The binder covers a patch of a Dermacoccaceae protein-tyrosine phosphatase where a helix meets several loops. The helix presents nonpolar and aromatic side chains beside a pair of glutamates, while the loops offer exposed backbone and a mix of hydrophobic, polar and charged residues. The binder is a nanobody that reaches this surface with all three of its CDR loops.

Target sequence: MPLMLFVCTGNICRSPFAERYAAHLYQQVGQTGWEFASAGVGALTGSGIDQFMAAELRARGVDDSGFASRQLTPAVMRTADLIVGMETAHRTYVLEEFPAFVRHTFTLVQLAKAVSAADPHEHGADLVSSIGAYRPRLTDDDDVADPYQRGPEVAARTAEHIAELLDRLIPRLLV

Starting nanobody: QVQLVESGGGLVQPGRSLRLSCAASGYRSFIFVMAWYRQAPGKQRELVASIDKRGATNYADSVKGRFTISRDNGKNTVYLQMNSLKPEDTAVYYCNVNGPQYWGQGTQVTVSS

This is the structural model for those sequences.
């Protein structure tokens, strides 16, 4: 079963939110066939989702229970068909550490922009296979902000940013 | 090739202080997190403290209030100030970057009367 892997630093704020929200959207469109997961490049393993980000999930009707943070490893990478970093630096790290994944690694913003640039009638598996052709050049302005230890207002803005990107991305790319 | 060089370990009496340092070199990727772990004989390696590039920190409960982690991003160096040392702090201390892929060789800290 193909798998979309979200990557951030700690695997407690951004990538857990993205994982759970993406899975929620995917299930709500009545589709099966994709799994969603996350990992961190410097994770504190075994932690639940950050309290403020968990509250943002619950506010959107998304289950936050049963989550345990984990480290990005070669074994985790081998399970993934698409790798989605929250920042340009996460994508660069993945490419430097796992160069075989160059065609499958994007940032969240990059993917959302690529989907917006693609032919409106392309979707699903055909779009997944072609999406690299629409990949825009990255800048630091394309990063999802890190809300860790910055309070509930920053967490809310970050959650909304991720949710808006996934709202465009998931129905088009995976459905 | 990533190289991590720890220093500052030693033998000290209970209640004293030590400062560990670790310099990272030869890395090709961003250093998102620098951390200190420790391993006592017969035990598993455990997280002591971590610090990310923004300065956000995490500590094991057993060291909160006694240990302070800091980093110098210009030198890619992480420090651990260890105050009020106890015999239970005796372990080999390991430097780490970005989770389990990059470890130092370790430095022995022994706290004994």
């Amino acid at each position: 079963m193909p798998l979309m892997l979200f990557v951030c630093t700690g695997n407690i704020c951004r990538s857990p939110f993205a994982e759970r929200y993406a899975a929620h959207l995917y299930q709500q469109v009545g589709q099966t066939g994709w799994e969603f997961a996350s990992a961190g490049v410097g994770a504190l393993t075994g932690s639940g989702i950050d309290q403020f980000m968990a509250a943002e999930l619950r506010a959107r009707g998304v289950d936050d229970s049963g989550f345990a943070s984990r480290q990005l490893t070669p074994a985790v990478m081998r399970t993934a068909d698409l790798i989605v970093g929250m920042e340009t630096a996460h994508r660069t790290y993945v490419l430097e550490e796992f160069p075989a994944f160059v065609r499958h690694t994007f940032t969240l913003v990059q993917l959302a922009k690529a989907v917006s640039a693609a032919d409106p009638h392309e979707h699903g598996a055909d779009l997944v296979s072609s999406i690299g052709a629409y990949r825009p050049r990255l800048t630091d302005d394309d990063d999802v902000a890190d809300p860790y230890q910055r309070g509930p207002e920053v967490a809310a803005r970050t959650a909304e940013h991720i949710a808006e990107l996934l709202d465009r991305l998931i129905p088009r790319l995976l459905v | 090739q990533v190289q991590l060089v720890e220093s500052g370990g030693g033998l000290v009496q209970p209640g004293r202080s030590l400062r560990l340092s670790c310099a990272a070199s030869g890395y090709r990727s961003f250093i998102f997190v620098m951390a200190w772990y420790r391993q006592a004989p017969g035990k598993q390696r455990e997280l002591v403290a971590s610090i990310d590039k923004r300065g956000a920190t995490n500590y094991a409960d057993s060291v909160k209030g006694r240990f302070t982690i800091s980093r110098d991003n210009g030198k890619n160096t992480v420090y651990l100030q260890m105050n009020s040392l106890k015999p239970e702090d005796t372990a080999v201390y390991y430097c780490n970057v970005n989770g389990p892929q990059y470890w130092g060789q370790g430095t022995q800290v022994t706290v004994s009367s």

All structures and binding outcomes here come from computational prediction, and none has been measured. Residues are numbered sequentially along each chain rather than by an antibody scheme. Each step mutates the running best, initially the starting nanobody, and is compared with it.

## Step 1: F32→Y

What does adding a hydroxyl in CDR1 with F32→Y do?

Predicted affinity falls sharply. F32 nestles among the target's V41, A89, H90 and Y93, whereas the tyrosine variant has no reliable placement. This pocket may lack the room or a polar partner for the hydroxyl, and F32 stays.

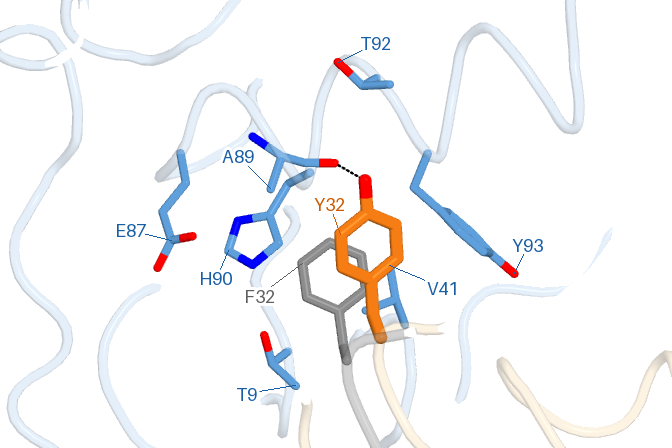
F32→Y is shown among target V41, A89, H90 and Y93, with the old side chain gray, the new one orange and target residues blue. The close-ups each come from a single predicted structure, whose polar contacts are dashed; the text counts only contacts that most of the models share.

## Step 2: D52→T

How does the nanobody fare when D52→T removes a negative charge from CDR2?

It is much less likely to bind, by the model. D52 lies near the target's D146, so removing a like charge might seem helpful, yet the variant finds no convincing bound arrangement. The contacts do not explain why, and D52 is retained.

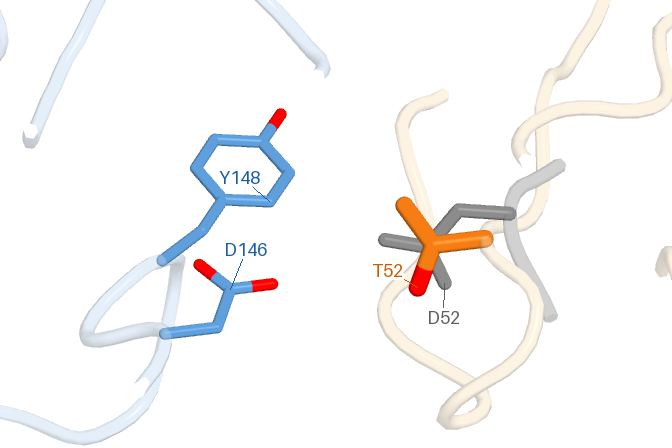
D52→T is shown beside target D146 and Y148.

## Step 3: F32→H

What happens when F32→H puts a smaller ring in CDR1?

The variant is expected to be a far weaker binder and is set aside. No dependable complex replaces the one in which F32 meets target V41, A89, H90 and Y93. Histidine and tyrosine are both more polar than phenylalanine, which suggests that the pocket prefers a nonpolar ring.

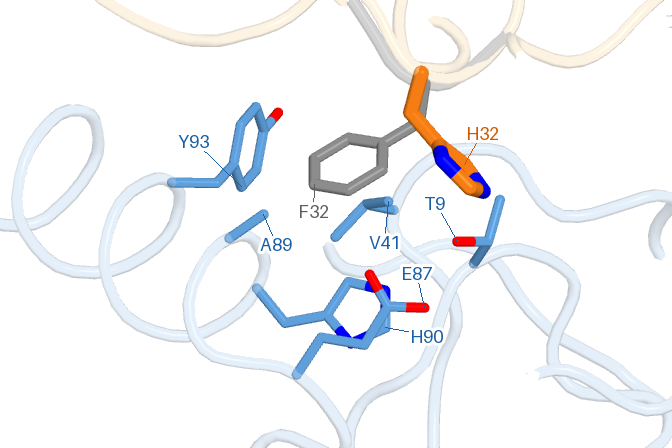
F32→H is overlaid on the earlier pose, among target V41, A89, H90 and Y93.

## Step 4: V33→I

What comes of lengthening a CDR1 side chain with V33→I?

Predicted affinity falls, so V33 remains. Both residues rest against the target's G42, and the extra carbon gains no new partner. Elsewhere, binder R54 stops packing against target D146. Valine may already fill the available space.

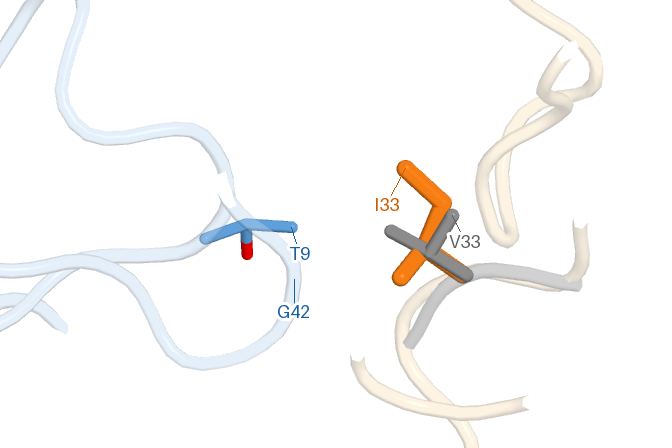
V33→I appears with target T9 and G42.

## Step 5: G99→L

How does G99→L, which adds a side chain in CDR3, affect the design?

By the model, binding becomes much less likely. G99 only grazes target V41, G42 and Q71, and with leucine the nanobody cannot be placed with confidence. The loop may need glycine's small size or backbone freedom, and the mutation is dropped.

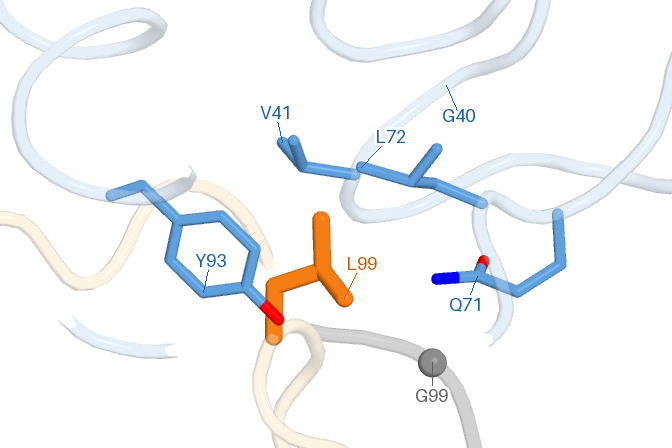
G99→L is superimposed on the earlier pose, near target V41, Q71, L72 and Y93.

## Step 6: R54→Y

What follows when R54→Y trades a CDR2 charge for an aromatic ring?

A large fall in predicted affinity follows, and R54 is kept. The arginine forms a salt bridge with target D146, lies against D146 and R150, and hydrogen-bonds to the backbone of Y148. The tyrosine variant has no clear binding mode, suggesting that these interactions outweigh any repulsion from target R150.

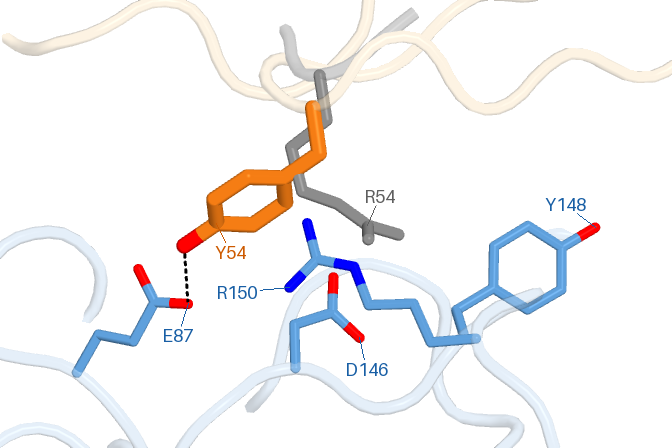
R54→Y is drawn with target E87, D146, Y148 and R150.

## Step 7: Q101→R

What is the effect of a positive charge in CDR3, through Q101→R?

A much weaker binder is expected. Q101 hydrogen-bonds to the target's Y93, while the arginine variant yields no trustworthy complex. Despite the acidic residues on that helix, the longer, charged side chain may not fit. The running best is unchanged.

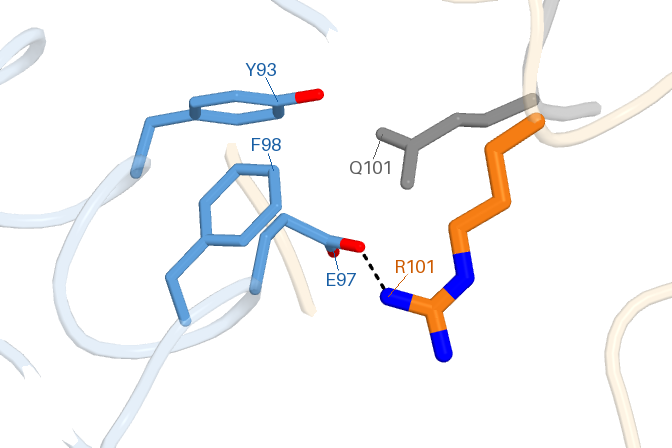
Q101→R is shown near target Y93, E97 and F98.

## Step 8: S29→M

How does a long, nonpolar side chain in CDR1 fare in S29→M?

Predicted affinity drops steeply, and serine stays. S29 sits against target Y93 and hydrogen-bonds to E96 and E97, with a backbone bond to E96 as well. With methionine the docking is uncertain, plausibly because it adds bulk and removes the hydroxyl.

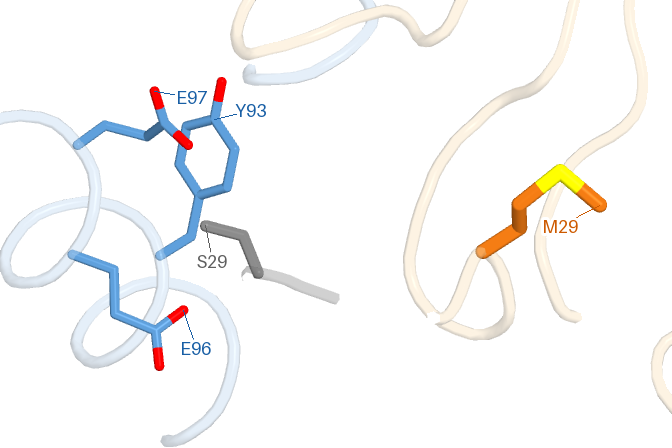
S29→M is laid onto the earlier pose beside target Y93, E96 and E97.

## Step 9: N98→Q

What does extending a CDR3 amide with N98→Q do?

The nanobody becomes less likely to bind, by the model, so N98 is retained. Glutamine keeps the contact with target Y93 and adds a backbone hydrogen bond to Q71. Binder S29 gains packing against target E96, but binder N58 loses it against target L44, hinting at an unfavorable shift across the interface.

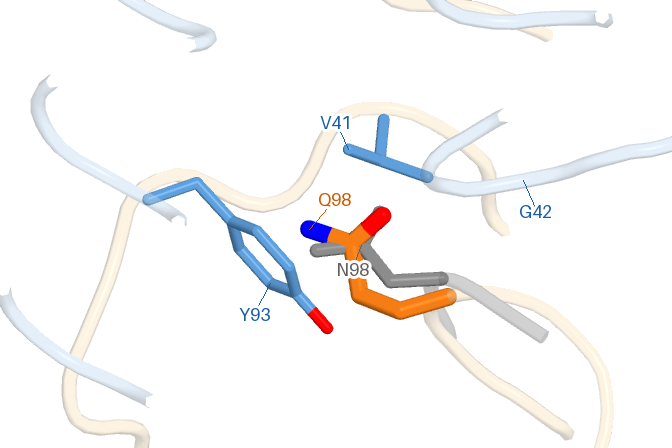
N98→Q appears among target V41, G42 and Y93.

## Step 10: S29→T

What happens when S29→T keeps the CDR1 hydroxyl and adds a methyl?

Predicted affinity falls. Threonine only brushes target E96, giving up serine's hydrogen bonds to E96 and E97 and its contact with Y93. Binder R54 also loses its packing against target D146. The branch probably keeps the hydroxyl from settling into place, and the mutation is discarded.

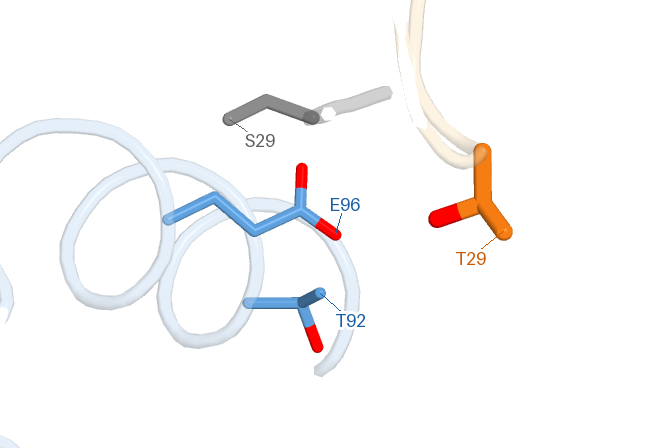
S29→T is shown near target T92 and E96, with the old binder laid onto the new pose.

## Step 11: F30→I

How does replacing a CDR1 ring with a branched chain, F30→I, turn out?

Predicted affinity rises sharply, and this variant becomes the running best. F30 contacts target A89, whereas I30 reaches both A89 and T92. Binder S29 gains packing against target E97, although binder R54 loses it against target D146. The compact side chain may let CDR1 sit more snugly on the helix.

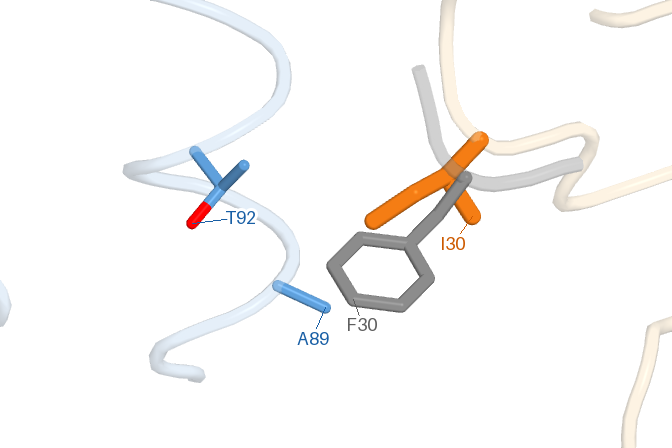
F30→I is drawn against target A89 and T92.

## Step 12: D52→Y

With I30 in place, what does D52→Y do in CDR2?

The variant is expected to be a weaker binder and is not kept. Tyrosine removes the like charge near target D146, contacts T9 and Y148, and hydrogen-bonds to the G42 backbone. Binder N58 also gains a hydrogen bond to target Y148. These gains leave the result unexplained, though aspartate may help organize CDR2 in a way that neither tyrosine nor threonine can.

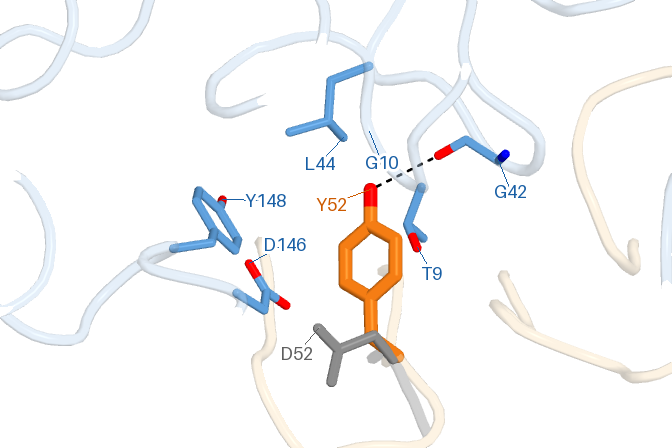
D52→Y is shown among target T9, G42, D146 and Y148.

## Step 13: T57→I

What comes of making CDR2 more hydrophobic with T57→I?

Predicted affinity is essentially unchanged, and the running best keeps T57. Either residue makes a backbone hydrogen bond to target Q149, so the side chain seems to matter little. Binder N58 gains a hydrogen bond to target Y148, without evident benefit.

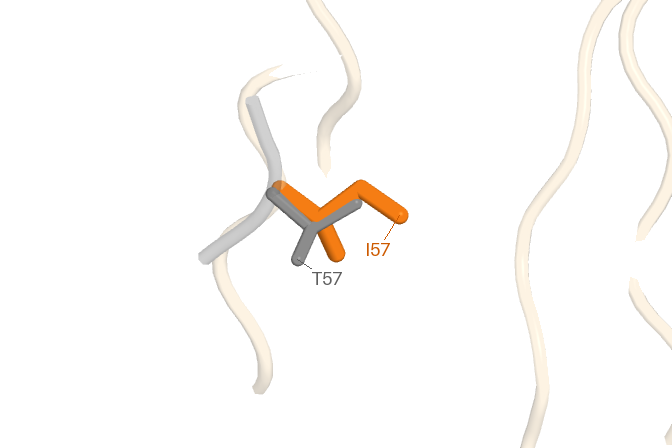
T57→I is shown with no target residue close enough to draw.

## Step 14: R28→A

How does the design respond when R28→A trims a CDR1 side chain?

The model makes it less likely to bind, so R28 stays. Both residues only skim target E96, and binder Y102 gains a hydrogen bond to target E97. Direct contacts do not account for the loss, but arginine may offer longer-range attraction to these glutamates.

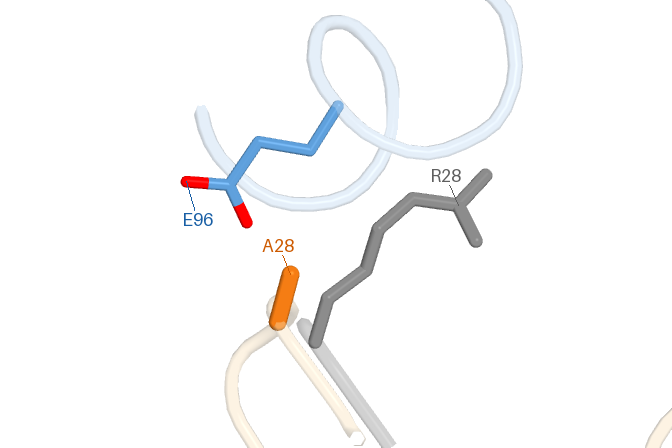
R28→A appears beside target E96.

## Step 15: K53→H

What is the result of K53→H in CDR2?

Predicted affinity falls, and lysine is retained. K53 has no consistent contact with the target, and histidine makes only a glancing one with T9. The contacts offer no clear cause, although a change in charge or loop shape is possible.

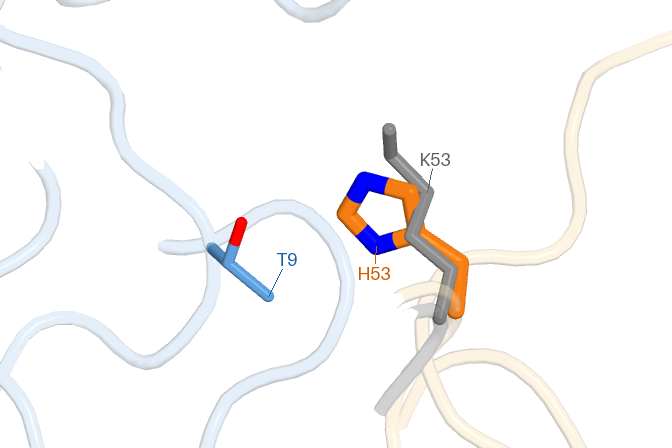
K53→H is drawn near target T9.

## Step 16: S29→D

What happens when S29→D brings a small acidic residue into CDR1?

Binding is far less likely, by the model. In the running best, S29 lies against target Y93 and E97 and hydrogen-bonds to E97. The aspartate variant has no reliable placement, probably because target E96 and E97 repel its charge. Serine remains.

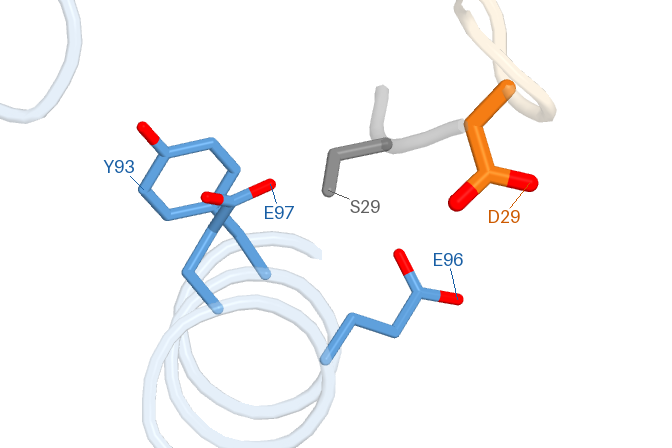
S29→D is overlaid on the earlier pose, next to target Y93, E96 and E97.

## Step 17: S50→Y

How does a much larger side chain in CDR2 fare in S50→Y?

The variant is expected to be a stronger binder and becomes the running best. S50 scarcely reaches target L44, while Y50 rests against it and hydrogen-bonds to the backbone of target G42. Tyrosine appears to span a gap that serine leaves open. Binder N58 also bonds to target Y148, though that bond has appeared before without an improvement.

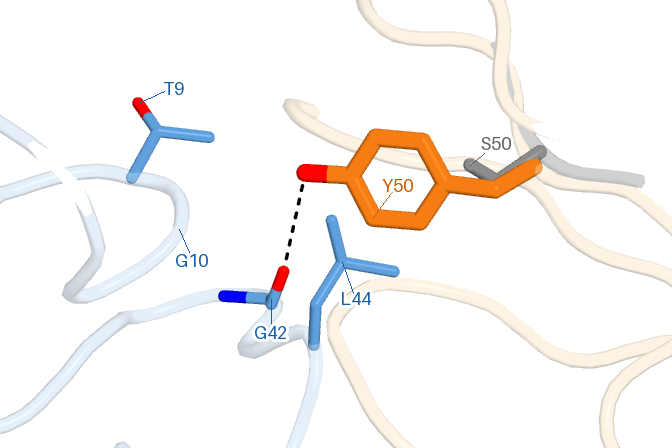
S50→Y is shown with target T9, G10, G42 and L44.

## Step 18: G99→I

With I30 and Y50 in place, what does G99→I do in CDR3?

Predicted affinity falls, so G99 is kept. Isoleucine presses against target Y93, replacing glycine's faint contacts with V41, G42 and Q71. As with leucine, a bulky side chain may distort the loop, here at a cost greater than the new contact repays.

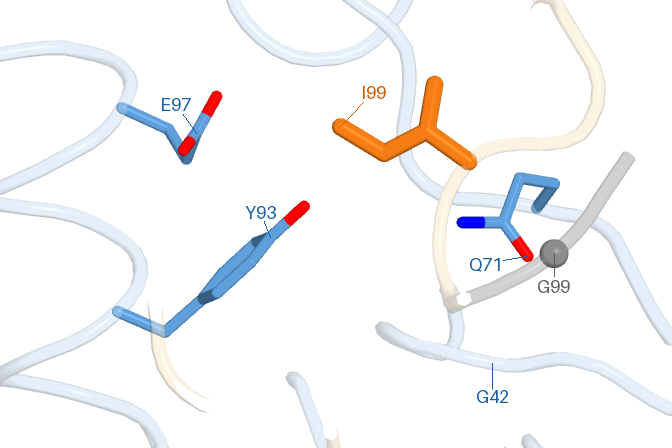
G99→I appears among target G42, Q71, Y93 and E97.

## The overall best design

The best design carries F30→I + S50→Y. It is expected to be a much stronger binder than the starting nanobody, and its interface is modelled with confidence.

Final sequence: QVQLVESGGGLVQPGRSLRLSCAASGYRSIIFVMAWYRQAPGKQRELVAYIDKRGATNYADSVKGRFTISRDNGKNTVYLQMNSLKPEDTAVYYCNVNGPQYWGQGTQVTVSS

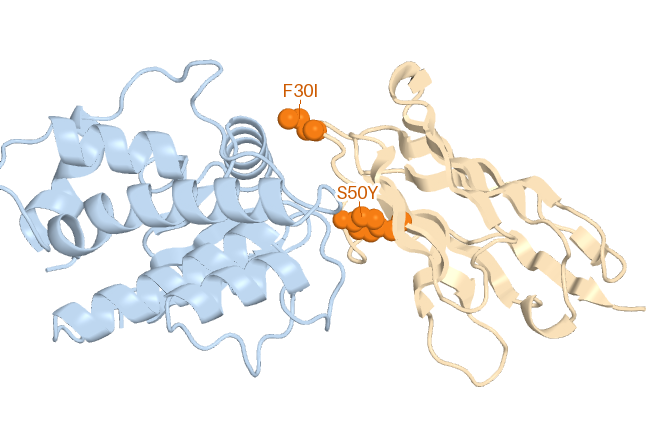
The whole final complex shows the target in pale blue and the binder in pale orange, with the side chains from F30→I + S50→Y as orange spheres.

## What this target wants from a binder

Along the target's helix, the predictions favor a closely fitting CDR1. That means a small, unbranched hydrogen-bond donor at binder position 29 facing target E96 and E97, a compact hydrophobic residue at 30 against target A89, and a nonpolar ring at 32 among target V41, A89, H90 and Y93.

Over the target's loops, they favor tyrosine at binder position 50 to reach target L44 and the G42 backbone, and arginine at 54 to pair with target D146. Binder position 57 bonds through its backbone and accepts either threonine or isoleucine.

The predictions disfavor polar rings at binder position 32, bulk or negative charge at 29, and the larger side chains tried at 33, 98, 99 and 101. They also favor keeping the binder's R28, D52 and K53, whose value is not apparent from their direct contacts with the target.